# Designing a minibinder against a tail terminator protein

The target was a tail terminator protein, a type of protein that caps the end of a bacteriophage tail. The binding site combined a long, proline-rich loop with a neighbouring patch of strands and a second loop.

Target sequence: MSASLLLIELKQFLENVFEHVGVGDDNESLKIHLGWLPQTKAPSPGSGPAKQPDSDFPYLIIRALDGVEEEDNGKVTIRMLVGVQAKEENGYVEILSLIEKTKQALLKTGIIGGKFEIERPVKWKLFEEQPYPEWVGEILTTWTVPAILREVVFD

Starting binder, a helical protein of 78 residues: GEEEAKEELKKWSREDMIAWVVKLSFVFTRNEFIETGLVYLQHKMKKELRKKLEKMSMDELIDKYMELVKEIEEAEAQ

Predicted complex (target, then binder):
């Protein structure tokens, strides 16, 4: 429950951060998803000739990895998978800029939803092999979430 | 029916049919490639598939498209 609310708040926060920000060669809007890329819907033959399918890029996928409940709070690990399309020499910089903007926005706000606090360190990486002209990376974050209070049982 | 669907698909450009066959061929696995950091491998697999599709007739591409749609619909019905 706390993890699901964190994911919803995080998606909304990042949507606001990127609302007027173009990403990649075509200055496209960043597609932000919880968990997975959305299911592709095949065009019906009766809808007339289809156009090219939409690209999955650019994307930011927010995924909860694990959590732990501690005495005073909980911790949730959030993995963000990012991807951009950039055909020119600037593709390396484009994926790094996406990672940096995300990281800076999260660290500058510090608290999301009034109760979810990002912890340091924040880790990021680019994957060893890059699918030019697509560029992919990840950001790994840990969040402090409110403690689960003990329920009082009456007999 | 199936014959009507194939007649409508014949109106698609060959390029759009190939693009959709490629897209739909990876619909069940694309998230796995993303989460494992193997997007490069998926990209290579898409390129190889596209090369094969570019050698097919439009009728063969349409048959492939219909197969993929059926598989996706069956998976969604579960």
């Amino acid at each position: 429950m706390s993890a699901s609310l964190l994911l919803i708040e995080l998606k909304q926060f990042l949507e606001n951060v990127f609302e007027h920000v173009g990403v990649g060669d075509d200055n496209e809007s960043l597609k932000i998803h919880l968990g997975w890329l959305p299911q592709t819907k095949a065009p019906s033959p009766g809808s007339g000739p289809a156009k090219q399918p939409d690209s999955d890029f650019p994307y930011l996928i927010i995924r909860a990895l694990d959590g732990v409940e501690e005495e005073d709070n909980g911790k949730v690990t959030i993995r963000m998978l990012v991807g951009v399309q950039a055909k020119e020499e600037n593709g390396y910089v484009e994926i790094l800029s996406l990672i940096e903007k995300t990281k800076q926005a999260l660290l500058k706000t510090g608290i999301i939803g009034g109760k979810f606090e990002i912890e340091r360190p924040v880790k990021w990486k680019l994957f060893e092999e890059q699918p030019y002209p697509e560029w992919v990376g990840e950001i790994l974050t840990t969040w402090t979430v409110p403690a689960i209070l003990r329920e009082v049982v009456f007999d | 029916g199936e014959e009507e669907a194939k007649e409508e698909l014949k109106k698609w450009s060959r390029e759009d049919m190939i693009a959709w066959v490629v897209k739909l061929s990876f619909v069940f696995t694309r998230n796995e490639f993303i989460e494992t950091g193997l997007v490069y491998l998926q990209h290579k697999m898409k390129k190889e598939l596209r090369k094969k599709l570019e050698k097919m007739s439009m009728d063969e591409l349409i048959d492939k498209y219909m197969e993929l749609v059926k598989e996706i619909e069956e998976a969604e019905a579960q």

The long loop spanned target residues Trp36 to Phe57. The strands presented Tyr59, Ile61, Arg63, Arg79 and Leu81, with the loop around Pro131 nearby. All structures and binding effects described here, however plausible, were computed and not measured. Each variant was made from the current lead, initially the starting binder, and compared with it. Mutations always refer to the binder.

## Glu8Ala

Glu8, in the binder's first helix, rested against target Pro45. Shortening it to alanine left predicted affinity about the same, and the lead was retained. Ala8 still touched Pro45, suggesting that this contact did not need the acidic tip. Elsewhere, binder Tyr40 lost contact with target Gln130.

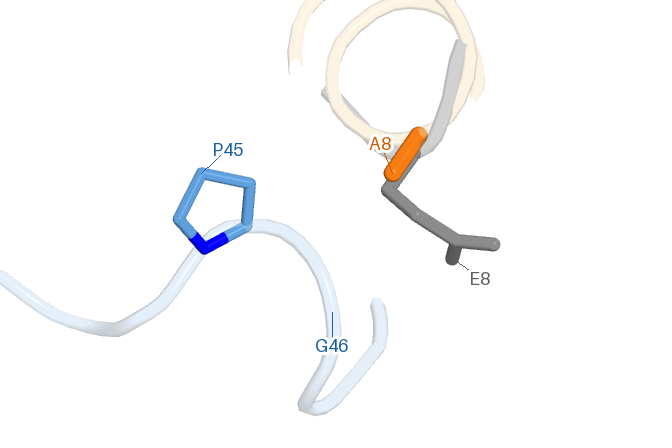
Glu8Ala beside target Pro45 and Gly46; in the close-ups, the old side chain is gray, the new one orange and target residues blue. Only one of the repeated predictions is pictured each time, with dashes for its possible hydrogen bonds; the text counts only contacts that most of the models share.

## Ile34Val

Ile34, in the third helix, lay against a hydrophobic patch formed by target Leu37, Tyr59, Ile61 and Leu81. The valine variant scored level with the lead and was not adopted. One methylene shorter, it kept only the contacts with Tyr59 and Leu81, which apparently sufficed.

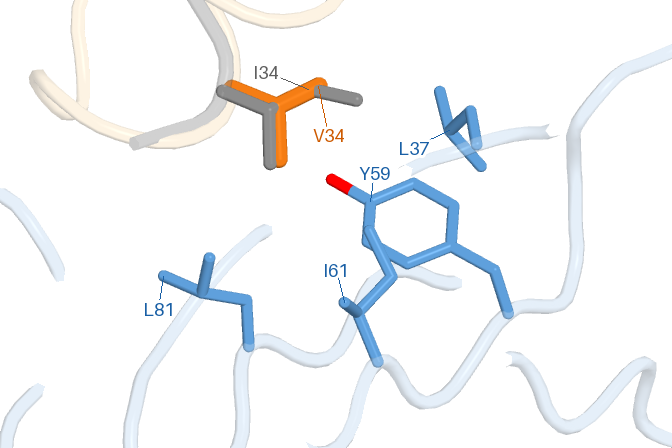
Ile34Val with target Leu37, Tyr59, Ile61 and Leu81.

## Glu35Lys

Binder Glu35 formed a salt bridge with target Arg63 and, through its backbone, a hydrogen bond to target Arg79. Reversing its charge made little difference to predicted affinity, so the lead stood. Lys35 lay against Arg63 despite their like charges and preserved the backbone bond. The salt bridge probably offered little net benefit.

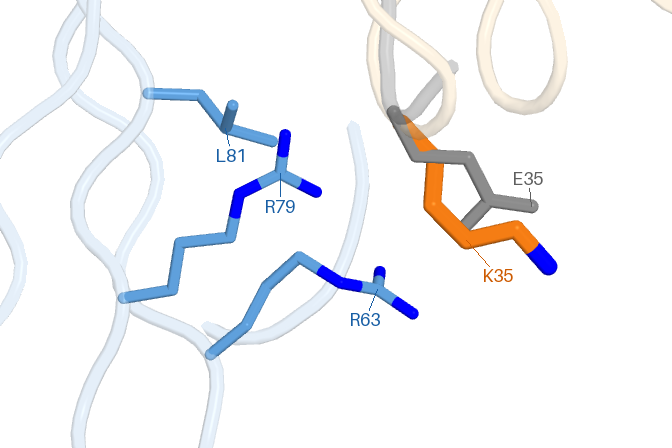
Glu35Lys with target Arg63, Arg79 and Leu81.

## Ile34Pro

Proline next replaced the isoleucine on the target's hydrophobic patch. The mutation was predicted to weaken binding and was discarded. Pro34 left the patch and only grazed target Trp36. Other contacts shifted, with hydrogen bonds lost from binder Asp16 to target Gln52 and from binder Arg30 to target Thr40. Proline lacks a backbone NH, so helix distortion may have compounded the lost packing.

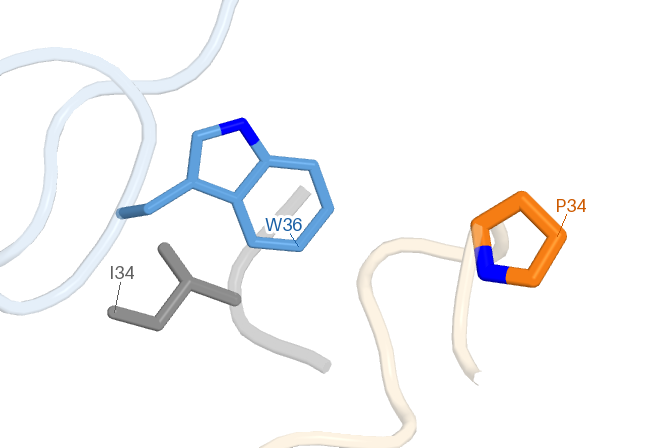
Ile34Pro near target Trp36, with the old binder laid onto the new pose.

## Trp20Arg

Trp20, in the second helix, packed against target Pro43 and Pro53 and hydrogen-bonded to the backbone of target Lys51. With arginine there, predicted affinity was far lower, and the variant was rejected. No reliable bound arrangement emerged. An indole offers prolines a broad, flat face while donating a hydrogen bond, a combination that a flexible, charged chain probably could not reproduce.

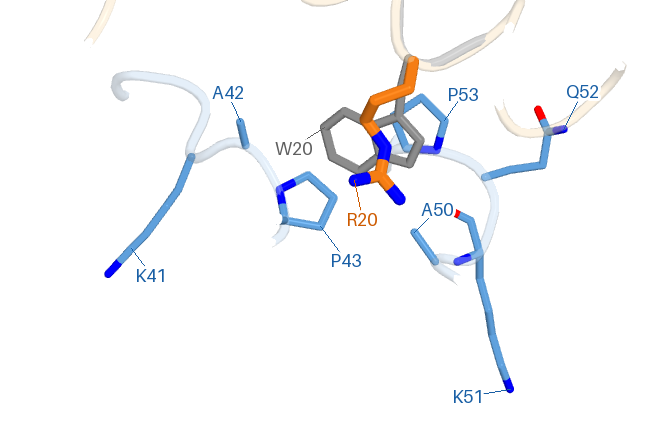
Trp20Arg near target Pro43, Lys51 and Pro53, with the variant laid onto the earlier design's pose.

## Asp16Asn + Lys23Arg

Both positions lay in the second helix. Asp16 touched target Lys51 and hydrogen-bonded to Gln52. Lys23 lay against target Thr40 and Pro53, bonded to the Asp54 backbone and formed a salt bridge with Asp56. The double variant scored about the same as the lead and was set aside.

Asn16 kept the Gln52 bond and added one to the target's Ala50 backbone. Arg23 retained the salt bridge but exchanged the Asp54 bond for one to Thr40, while binder Arg30 lost its own bond to Thr40. These gains and losses may have cancelled.

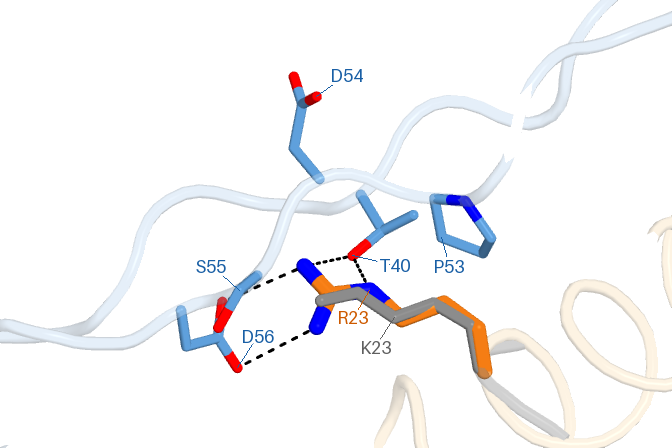
Lys23Arg with target Thr40, Pro53, Asp54 and Asp56.

## Trp20Ile + Lys23Met + His43Met

This variant put aliphatic side chains in place of Trp20 and Lys23, which both held the long loop, and His43, which touched target Pro131 from the fourth helix. It scored far below the lead and was dropped. The complex could not be modelled with confidence. Losing Trp20 was a likely cause, given the arginine result, but Met23 also removed the charge that paired with target Asp56, and the three effects could not be separated.

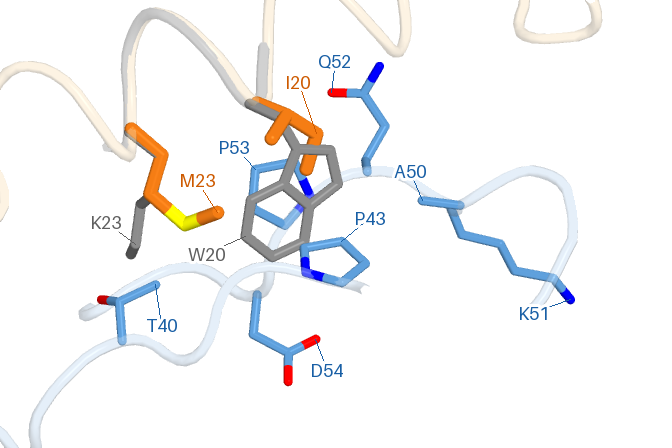
Trp20Ile + Lys23Met near target Thr40, Pro43, Lys51 and Pro53, with the variant laid onto the earlier design's pose.

## Glu15Asp

Glu15, in the second helix, hydrogen-bonded through its backbone to target Gln52. Predicted affinity was essentially unchanged with aspartate, and the lead remained. The bond survived, as might be expected of a main-chain interaction, although binder Tyr40 again lost touch with target Gln130.

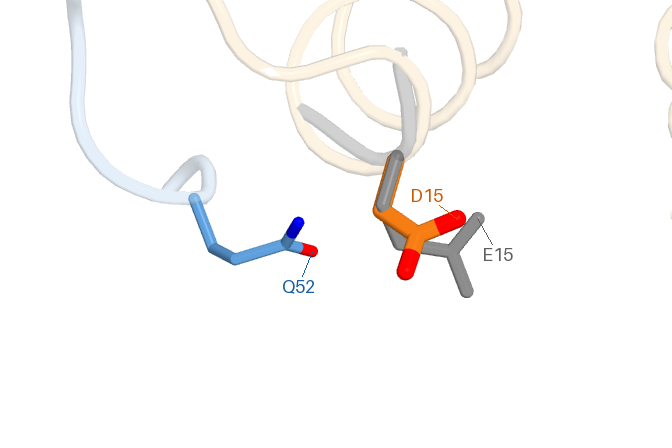
Glu15Asp beside target Gln52.

## Tyr65Asn

From the fifth helix, Tyr65 hydrogen-bonded to the backbone of target Pro43. Asparagine was predicted to weaken binding greatly and was not kept. With no dependable model of the complex, the cause was uncertain. The small polar side chain may have left a gap where the ring had supported the binder's helices or met the target loop.

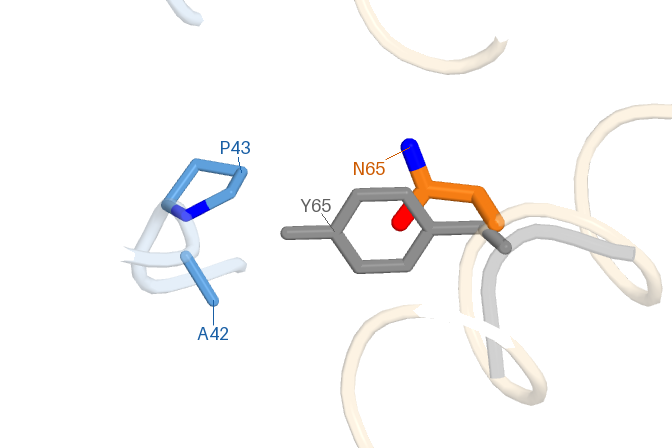
Tyr65Asn near target Ala42 and Pro43.

## Asp16Asn + His43Lys

Here the mutation of Asp16, which contacted target Lys51 and Gln52, was paired with one at His43, which rested on target Pro131. Predicted affinity was higher, and this variant became the current lead.

Asn16 again bonded to Gln52 and the Ala50 backbone, where its amide could donate a hydrogen that aspartate lacks. Lys43 kept the Pro131 contact and reached target Glu134 to form a salt bridge. Since Asp16Asn had brought no gain alongside Lys23Arg, the new bridge was a plausible contributor, but neither mutation was tested alone.

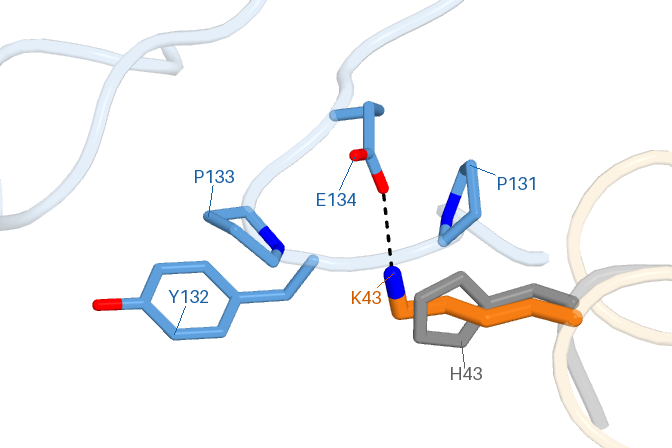
His43Lys with target Pro131, Tyr132, Pro133 and Glu134.

## Glu76Gln

Near the end of the fifth helix, Glu76 hydrogen-bonded to target Gln39. The glutamine variant scored on a par with the lead and was not carried forward. It made the same bond, suggesting that this neutral partner had no need of a charge.

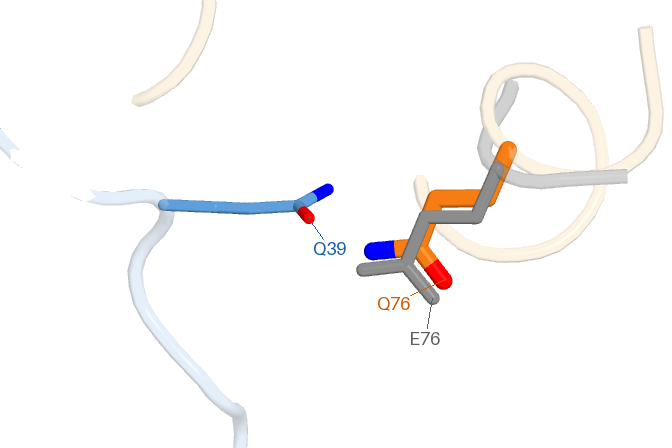
Glu76Gln beside target Gln39.

## Glu8Ala in the current lead

Glu8, still against target Pro45, was again replaced by alanine. Predicted affinity hardly moved, so glutamate stayed. Ala8 preserved the contact, supporting the idea that only the base of the side chain was needed.

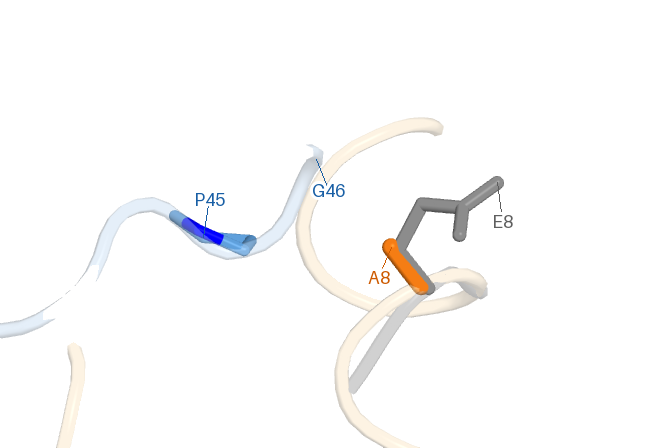
Glu8Ala with target Pro45 and Gly46.

## Glu35Ser

Serine replaced the glutamate that paired with target Arg63 and bonded through its backbone to Arg79. This mutation was predicted to strengthen binding, and the variant took over as lead. Ser35 hydrogen-bonded to Arg63 and kept the Arg79 bond. Glutamate and lysine, both long and charged, had performed alike; a short hydroxyl side chain may have engaged the arginine at less cost in desolvation and flexibility.

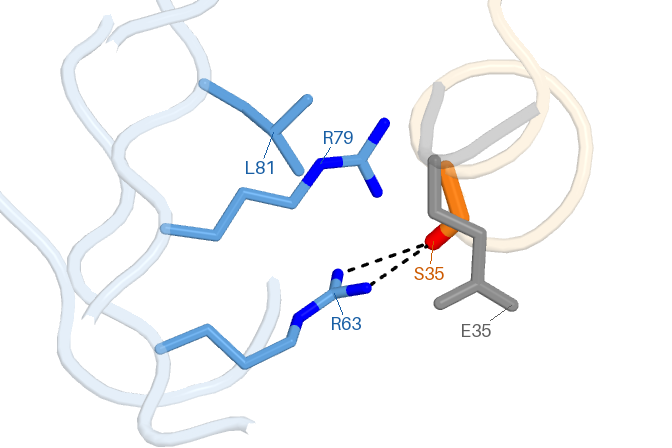
Glu35Ser with target Arg63, Arg79 and Leu81.

## Lys23Arg

Lys23, which contacted target Thr40, Pro53, Asp54 and Asp56, was now changed to arginine alone. There was no appreciable change in predicted affinity, and lysine was retained. Arg23 traded the Asp54 backbone bond for one to Thr40 while keeping the Pro53 contact and the Asp56 salt bridge. Either long, basic side chain seemed to serve.

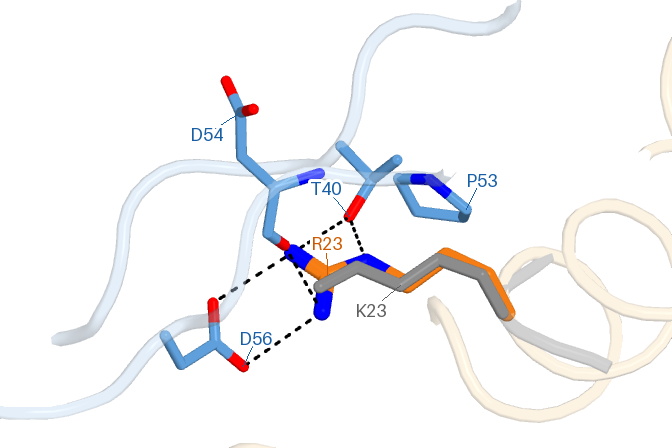
Lys23Arg with target Thr40, Pro53, Asp54 and Asp56.

## Lys11Arg + Tyr40Phe + Tyr65Phe

Binder Lys11 only brushed target Pro49, Tyr40 lay against target Glu129 and Pro131, and Tyr65 bonded to the target's Pro43 backbone. Together, the three mutations scored about even with the lead, which was kept.

Arg11 remained peripheral, and Phe40 preserved both contacts. Phe65 could not form the hydrogen bond but packed against Pro43 instead. Set beside Tyr65Asn, this suggested that the ring mattered more than the hydroxyl.

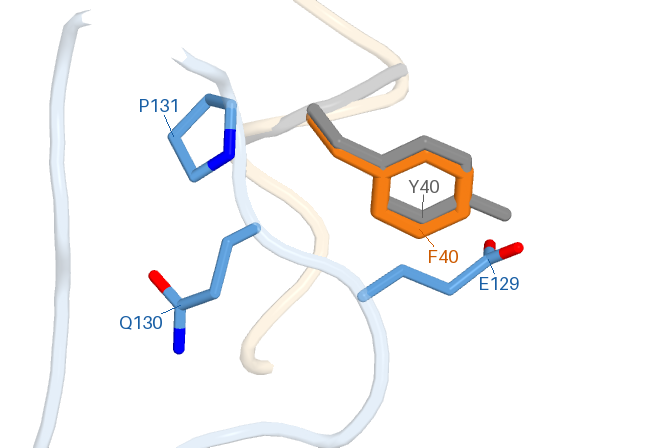
Tyr40Phe with target Glu129, Gln130 and Pro131.

## Glu15Leu + Ile34Ala

In the current lead, Glu15 made only glancing contact with target Gln52, whereas Ile34 still covered the hydrophobic patch. Changing them to leucine and alanine gave a lower predicted affinity, and the pair was discarded.

Leu15 had no persistent partner, Ala34 scarcely reached target Tyr59 and Leu81, and binder Arg30 lost its bond to target Thr40. Poor coverage of the patch was the likelier cause, consistent with the proline variant, although Leu15 could have contributed.

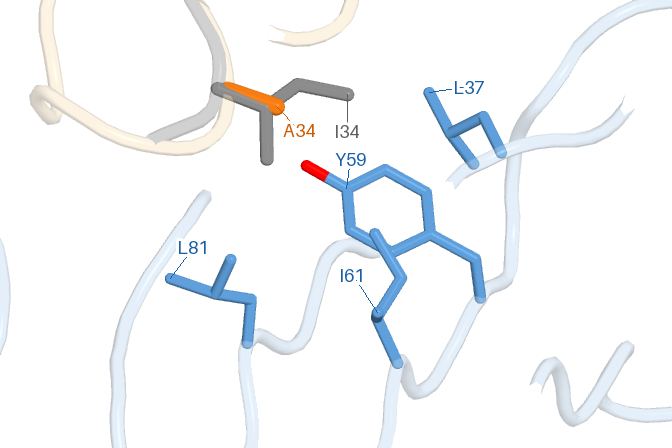
Ile34Ala with target Leu37, Tyr59, Ile61 and Leu81.

## Arg30Val + Ile34Val + Lys46Gln

Arg30, in the third helix, touched target Leu37, hydrogen-bonded to Thr40 and the Pro38 backbone, and formed a salt bridge with Asp56. Ile34 occupied the hydrophobic patch, while Lys46, in the fourth helix, had no lasting target contact. The triple variant scored above the lead and replaced it.

Val30 gave up the polar interactions and only skimmed Leu37 and Asp56. Val34 held Tyr59 and Leu81, and Gln46 stayed clear of the target. Elsewhere, binder Trp20 gained contact with target Thr40 and binder Val27 with target Gln39, while Asn16 packed less against Gln52. Removing the bulky arginine may have let the loop settle closer. Ile34Val alone had been neutral earlier, but the contacts did not establish which mutation brought the gain.

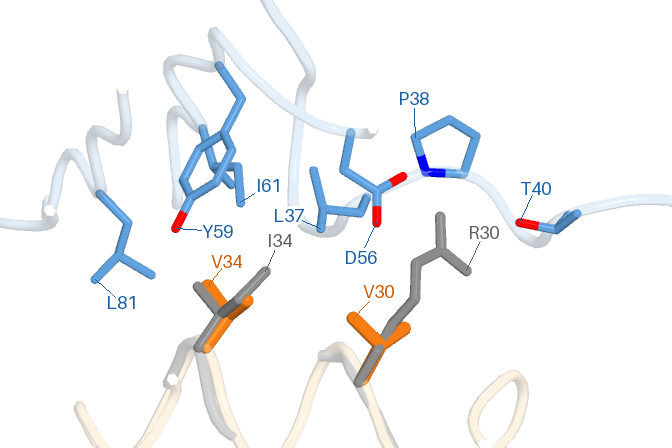
Ile34Val + Arg30Val with target Leu37, Thr40, Asp56, Tyr59 and Leu81.

## The resulting design

The best design carried Asp16Asn + Arg30Val + Ile34Val + Glu35Ser + His43Lys + Lys46Gln. Its predicted affinity was far higher than that of the starting binder, and its interface was modelled with confidence.

Final sequence: GEEEAKEELKKWSRENMIAWVVKLSFVFTVNEFVSTGLVYLQKKMQKELRKKLEKMSMDELIDKYMELVKEIEEAEAQ

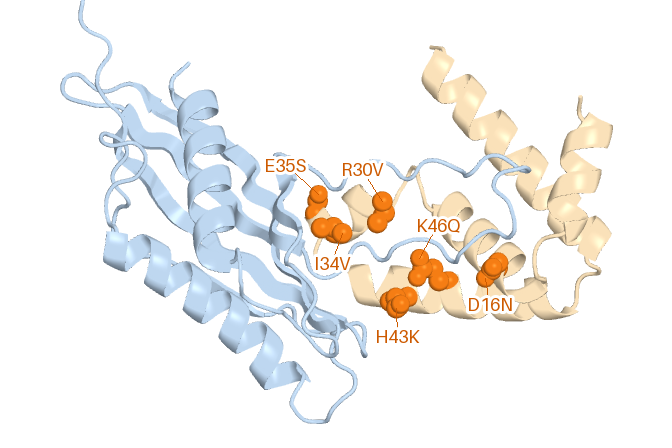
The whole final complex, with the target pale blue, the binder pale orange and side chains that differ from the start shown as orange spheres.

## What this target wants from a binder

The predictions favored aromatic side chains against the proline-rich loop: tryptophan at binder position 20, meeting target Pro43 and Pro53, and tyrosine or phenylalanine at 65. Lysine or arginine at 23 suited target Asp56. Over the strands, they favored isoleucine or valine at 34 against target Tyr59 and Leu81, and a short, polar serine at 35 beside Arg63.

Asparagine at 16 with lysine at 43 was favored as a pair, reaching the target's Ala50 backbone and Glu134. Valine at 30 and glutamine at 46 were supported only in combination with Val34. Positions 8, 15 and 76 tolerated alanine, aspartate and glutamine, respectively.

The predictions argued against giving up the rings at 20 and 65, and against proline or probably alanine at 34. They also cautioned against preserving every salt bridge, since those from positions 30 and 35 both disappeared as predicted affinity rose.